# Tuning a minibinder against a DUF5615 protein

The target is a DUF5615 domain-containing protein from unclassified Halobacteriales.

Target sequence: MTWSVIANEHVKRVFVTELRAHGFDVEWVNTGYESGTSDSDHLQQSVETGAILLTNDSDFVRRHDGYEHAGIVLYDDRNVSVMEFVRAFKRVERFVPTNELVGNVVWLDSWVE

Starting binder: MSEEEKLALELAKNYTEENRKKLMKINKKLIKEFMETDDPKERKKLEKGIKITNRAAFGQKPKSEKETEEIAETILKIINQ

Structure prediction before any mutation:
Amino acid sequence: MTWSVIANEHVKRVFVTELRAHGFDVEWVNTGYESGTSDSDHLQQSVETGAILLTNDSDFVRRHDGYEHAGIVLYDDRNVSVMEFVRAFKRVERFVPTNELVGNVVWLDSWVE
Amino acid sequence: MSEEEKLALELAKNYTEENRKKLMKINKKLIKEFMETDDPKERKKLEKGIKITNRAAFGQKPKSEKETEEIAETILKIINQ
């Protein structure tokens, strides 16, 4: 089963496009939501739908410590190329059961080979 | 070997569900500290520890003896804080 993903506004288009090309159902905040939706709206959608939150912004993770969510994937696009990102993201989806993502942060750089 | 060293090796080598949960707690502590620290040197140290332990916290076995040793060393430093 392929994850549903909510990519926050800081995720670059090329990462969204490449994930979609690999079969992931990605809702990007910049195009898939009305202007003015908040982080709490996206967290609520994550809980309700089981969607994984994708961000390159460590401040997003800090601000939402203690909030419920179905899982956060954090990456640093300064250290991770688009192809490394896609391979690492697929490894996480393949090997991590979705129930183990709930409330947890995947540090995607750890998964880059 | 010290009790702390034995624990660090146990967590790095024996991938029981109990040990995975302990690794996840350690990884979460590192991430929280990283998010709360503004000192660039300290952030780099924390980031390194997070990268070394995040896969293991999700139950993924080390790929090599070298990676196992790095995980154990990271855990030991955290225990000795």

All structures and binding changes here come from computational prediction, and none is measured.

## Helix 3 and the region around target Glu100

The first candidate combines R20L in the binder's helix 2 with F58N in helix 3. Arg20 only grazes target Glu100, whereas Phe58 nestles among target Val96, Asn104, Val105, Val106 and Trp111. Predicted affinity falls sharply, and the binder cannot be placed reliably. Losing an aromatic ring from this largely hydrophobic patch is the likely cause, though the pairing leaves each mutation's share uncertain.

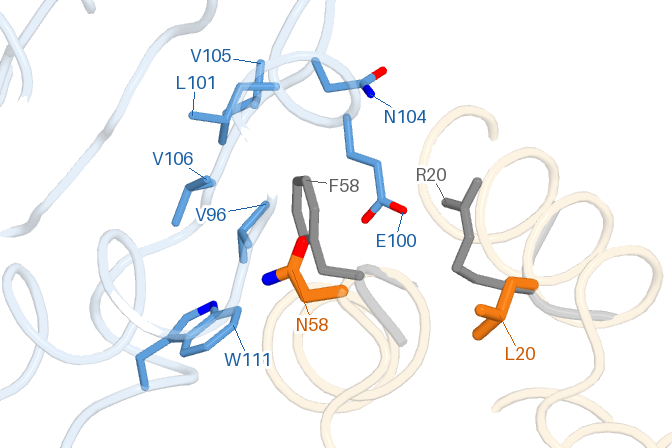
R20L and F58N overlaid on the parent's pose near target Glu100, Val106 and Trp111, with old side chains gray, new ones orange and target residues blue. Here and below, any dashes link polar atoms that lie close in one sampled model; a bond that most other predictions lack is treated as absent in the text.

F58H changes that same ring alone. It gives a far poorer predicted binder, again without a dependable pose. Histidine is aromatic but smaller and more polar, which suggests that the patch needs nonpolar bulk.

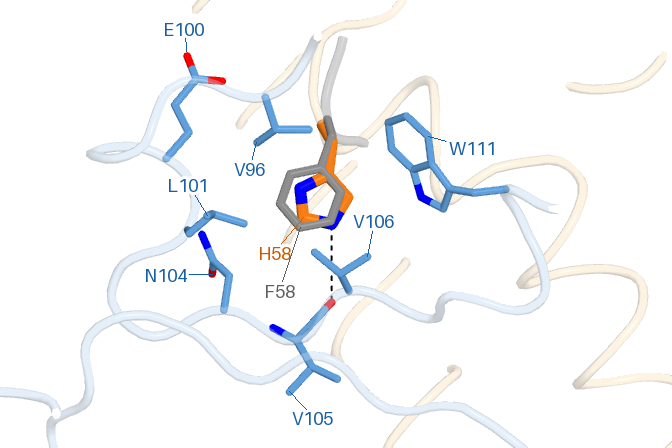
F58H among target Val96, Val106 and Trp111.

Next comes N54T, one turn earlier in the helix. Asn54 hydrogen-bonds to the target backbone at Val105 and Trp107, bonds to Trp111, and rests against Val106 and Trp107. Predicted affinity plunges, and no convincing complex emerges. Threonine, shorter and branched, probably cannot reproduce the amide's arrangement of donor and acceptor.

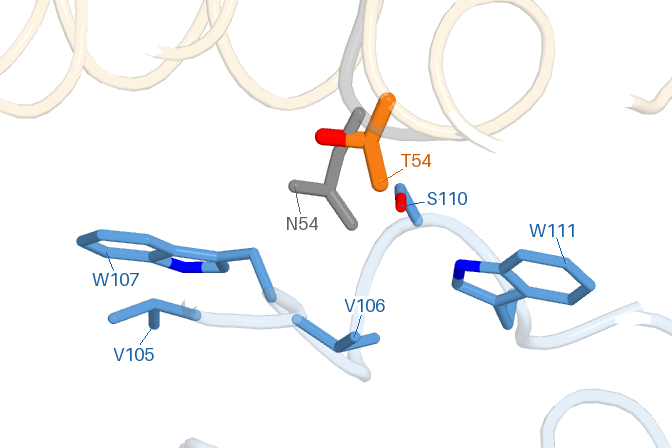
N54T beside target Val105, Trp107 and Trp111.

R55W replaces an arginine that lies against target Ser110 and Trp111, with a backbone hydrogen bond to Ser110. The candidate is far inferior by the score. With its placement uncertain, I can only suggest that a rigid indole fits badly where a flexible chain lies.

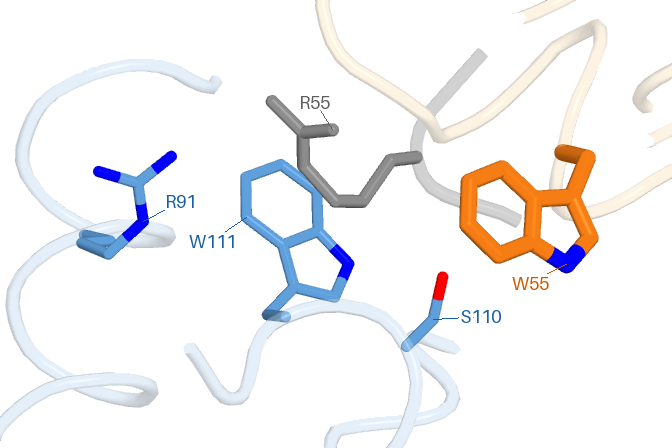
R55W superimposed on the parent's pose, with target Arg91, Ser110 and Trp111.

F58Q puts glutamine in place of the ring touching the target's valines and Trp111. Predicted affinity drops steeply, and the pose is unresolved. Asparagine, histidine and glutamine all supply less hydrophobic surface than phenylalanine, a plausible common explanation.

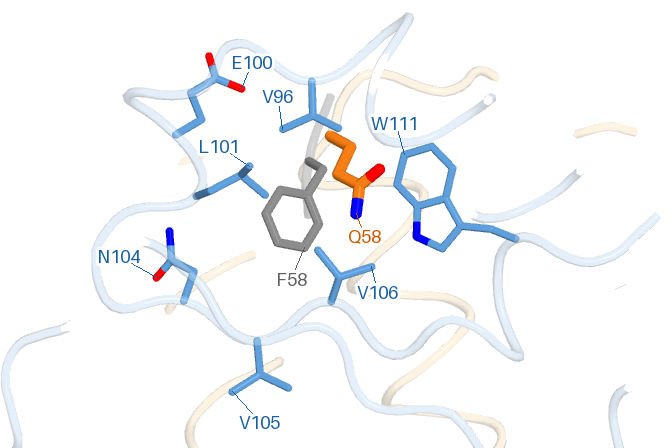
F58Q laid over the parent's pose, with target Val96, Val106 and Trp111.

Still working from the starting design, R20K swaps the arginine at the edge of target Glu100. This is a better predicted binder and becomes the parent sequence. Lys20 forms a salt bridge with Glu100. Since the charge is unchanged, the gain probably comes from how lysine positions it.

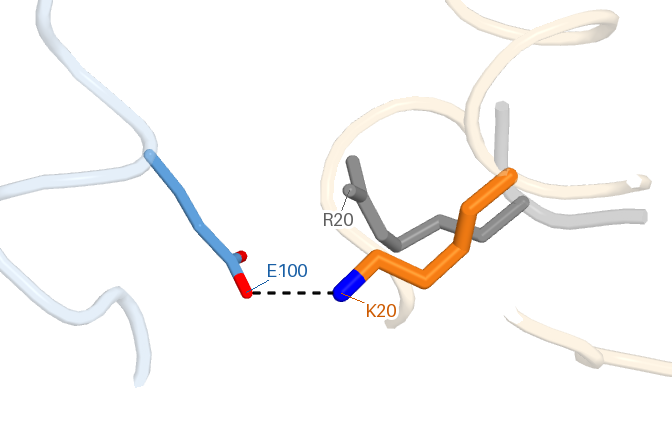
R20K opposite target Glu100.

## Helix 2 and the surface around target Arg62 and Asp65

M35Q and I50M arrive together. Met35 contacts target Val61 and Arg62, while Ile50, in helix 3, leans on target Trp107. Predicted affinity falls a long way, so neither is kept. Gln35 now touches Arg62 and Asp65, and Met50 stays on Trp107. Among other shifts, binder Phe34 leaves Trp107 for Arg62, and binder Asn54 loses its hydrogen bond to target Trp111. That disturbance may explain the result, but it cannot be pinned on either mutation.

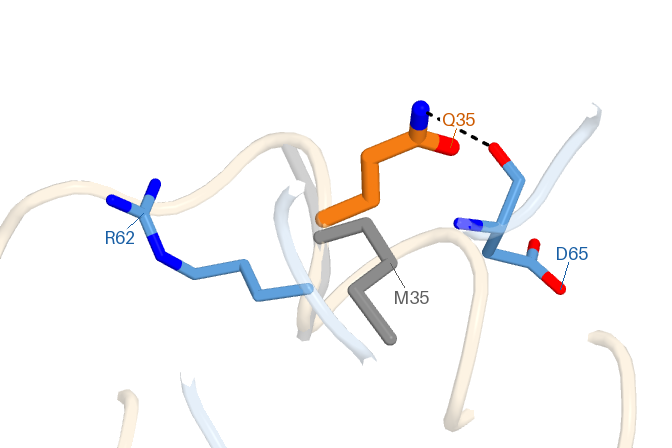
M35Q near target Arg62 and Asp65, with the old binder overlaid on the new pose.

I26V trims a helix 2 residue that has no lasting contact with the target. Predicted affinity is essentially unchanged, and the parent sequence stands. Valine makes no regular contact either, so the missing methyl group presumably matters little.

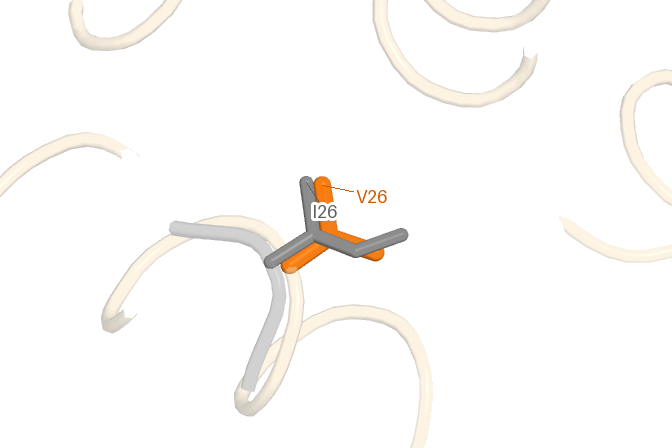
I26V, with no target residue near enough to draw.

The next candidate pairs K32R with E33Q. In the parent sequence, Lys32 just brushes target Asp65, and Glu33 has no consistent partner. Predicted affinity rises, and both mutations are carried forward. Arg32 makes a salt bridge with Asp65, Gln33 stays off the interface, and binder Lys51 stops resting against target Ser110. The bridge is an appealing explanation, but removing the negative charge at 33 could also contribute.

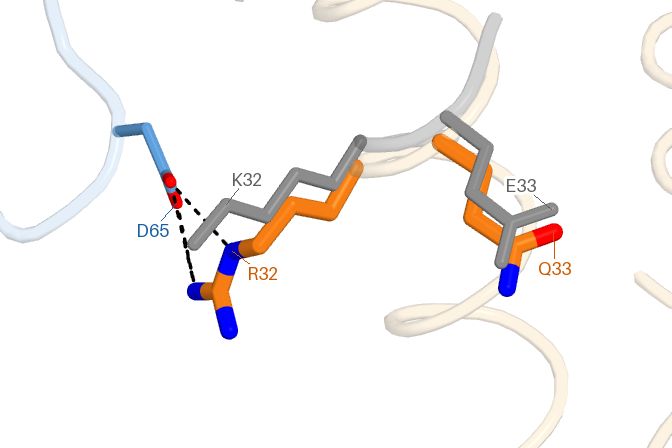
K32R and E33Q with target Asp65.

F34Y adds a hydroxyl to a helix 2 ring that sits against target Trp107. The candidate is about level by the score, so Phe34 stays. Tyrosine keeps the same contact, suggesting that the shared ring does the work.

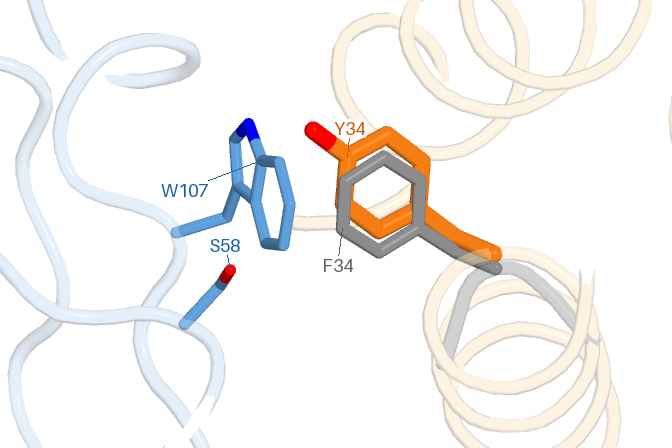
F34Y next to target Ser58 and Trp107.

D38H alters the loop after helix 2, where Asp38 has no stable target contact. Predicted affinity hardly moves, and the mutation is left behind. His38 finds no regular partner either, which fits the neutral result.

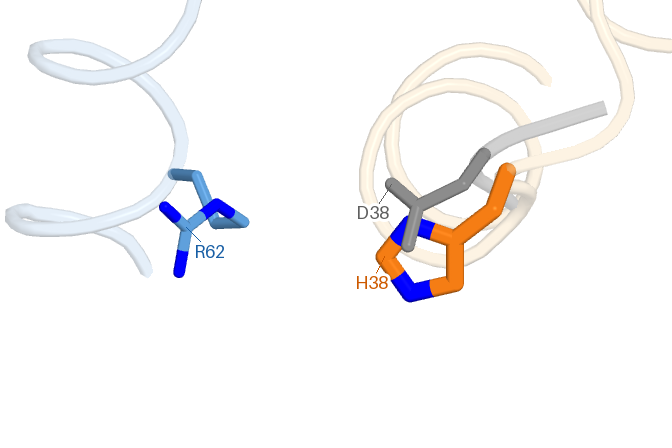
D38H in the vicinity of target Arg62.

## The contact with target Glu100

K20W exchanges the lysine bridging to target Glu100 for tryptophan. The result is a poorer predicted binder, and Lys20 remains. Trp20 lies against the glutamate but cannot pair with its charge, so a well-placed cation seems more useful here than bulk.

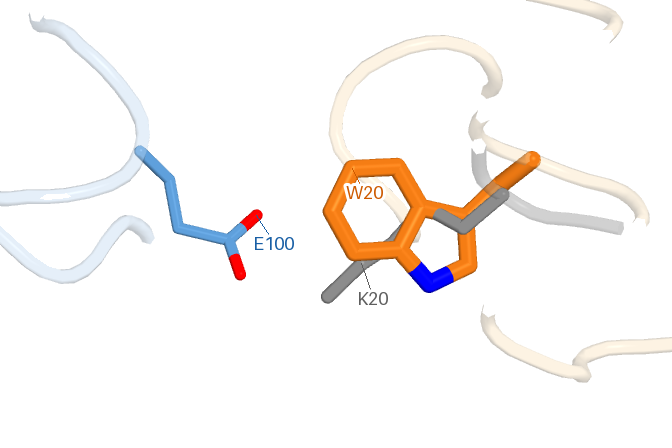
K20W facing target Glu100.

## The C-terminal part of helix 2

M35S shortens the methionine that touches target Val61 and Arg62 and has a backbone hydrogen bond with the latter. The candidate is superior by the score and becomes the parent sequence. Ser35 keeps that bond and contacts Arg62 and Asp65. Binder Phe34 gains contacts with target Ser58 and Arg62, including a backbone hydrogen bond to Arg62.

Farther away, binder Glu47 is no longer close to the like charges of target Asp76 and Asp109, though binder Lys28 loses its packing against target Asn104. My reading is that a small side chain lets this end of the helix settle more comfortably.

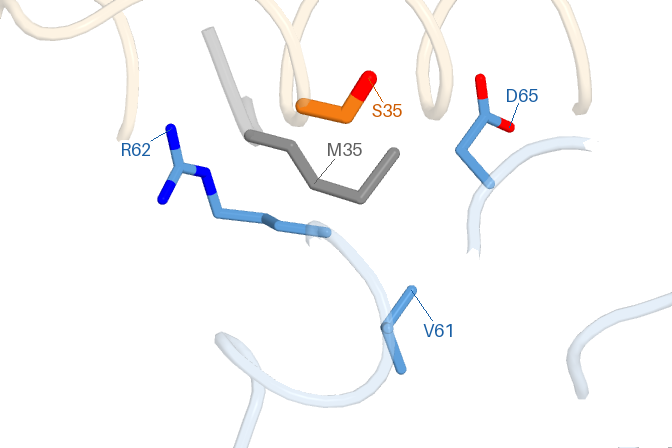
M35S alongside target Val61, Arg62 and Asp65.

S35R then places a long cation where serine meets target Arg62 and Asp65. Predicted affinity falls, so serine is retained. Arg35 gains a salt bridge with Asp65 but loses the backbone hydrogen bond to Arg62, and binder Arg55 ends up near target Arg91. Bulk and charge repulsion may outweigh the new ion pair.

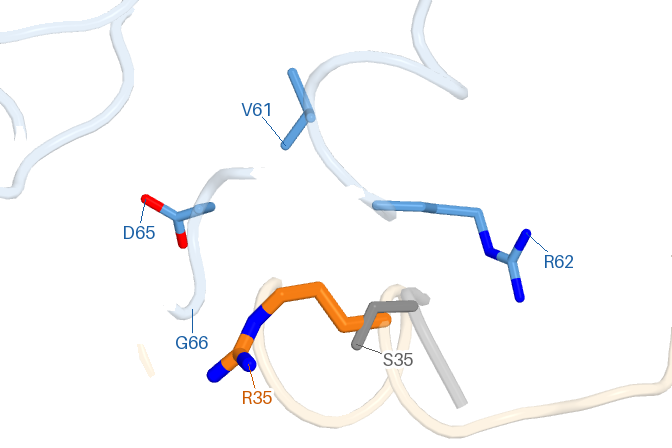
S35R with target Val61, Arg62, Asp65 and Gly66.

F34Y returns in the Ser35 background, where Phe34 touches target Ser58, Arg62 and Trp107. Predicted affinity holds about steady, leaving the parent sequence in place. Tyr34 preserves those contacts and adds a hydrogen bond to Ser58, while binder Ser35 loses its backbone bond to Arg62. The two changes may cancel.

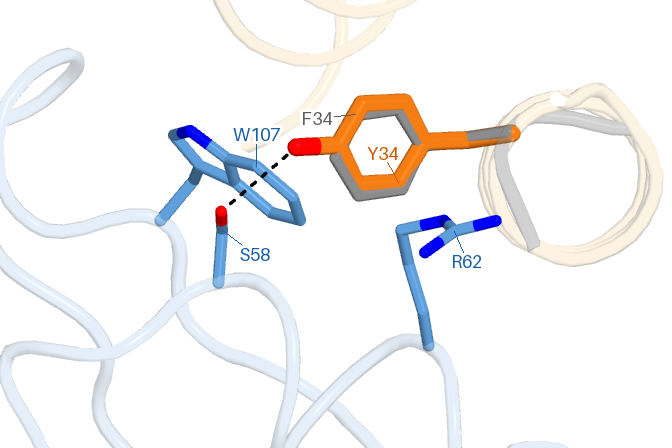
F34Y amid target Ser58, Arg62 and Trp107.

R32N replaces an arginine that, in the current parent sequence, simply rests against target Asp65. The two designs are comparable by the score, and Arg32 stays. Asn32 hydrogen-bonds to Asp65, so a neutral polar partner appears sufficient in this background.

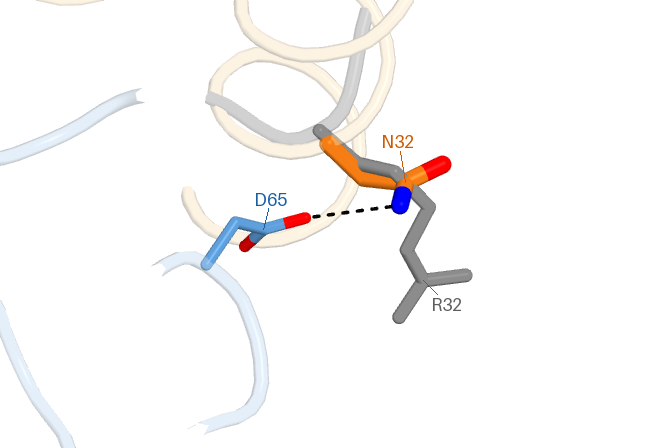
R32N across from target Asp65.

## The whole interface

The best design carries R20K, K32R, E33Q and M35S. It is a far better predicted binder than the starting sequence, with a confidently modelled interface.

Final binder: MSEEEKLALELAKNYTEENKKKLMKINKKLIRQFSETDDPKERKKLEKGIKITNRAAFGQKPKSEKETEEIAETILKIINQ

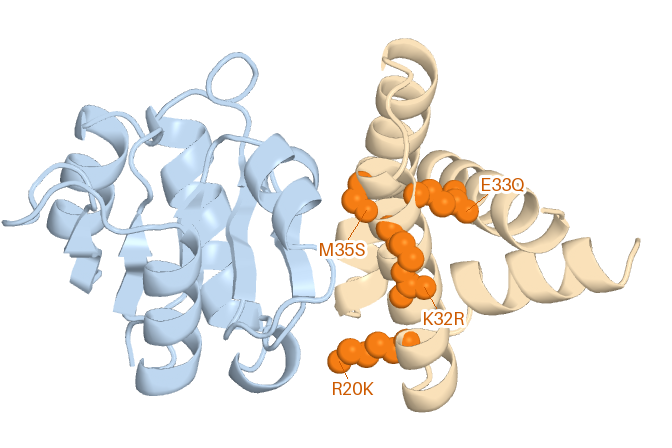
The final complex, with the target pale blue, the binder pale orange and side chains that differ from the start as orange spheres.

The predictions favor preserving three residues on binder helix 3. Phe58 supplies a hydrophobic ring for the target's valines and Trp111, Asn54 offers an amide to the target strand's backbone, and Arg55 lies along target Ser110 and Trp111. Polar replacements at 58, threonine at 54 and tryptophan at 55 are the clearest things to avoid. Binder Ile31, Phe34 and Ile50 provide nonpolar contacts for target Trp107, with tyrosine tolerated at 34.

On helix 2, the predictions favor lysine at 20 for target Glu100, a small serine at 35 beside target Arg62, and arginine or asparagine at 32 for target Asp65, alongside Gln33. They disfavor tryptophan at 20, arginine at 35 and the M35Q and I50M combination. Overall, this target appears to want an intact hydrophobic and hydrogen-bonded core, flanked by polar side chains that fit without disturbing it.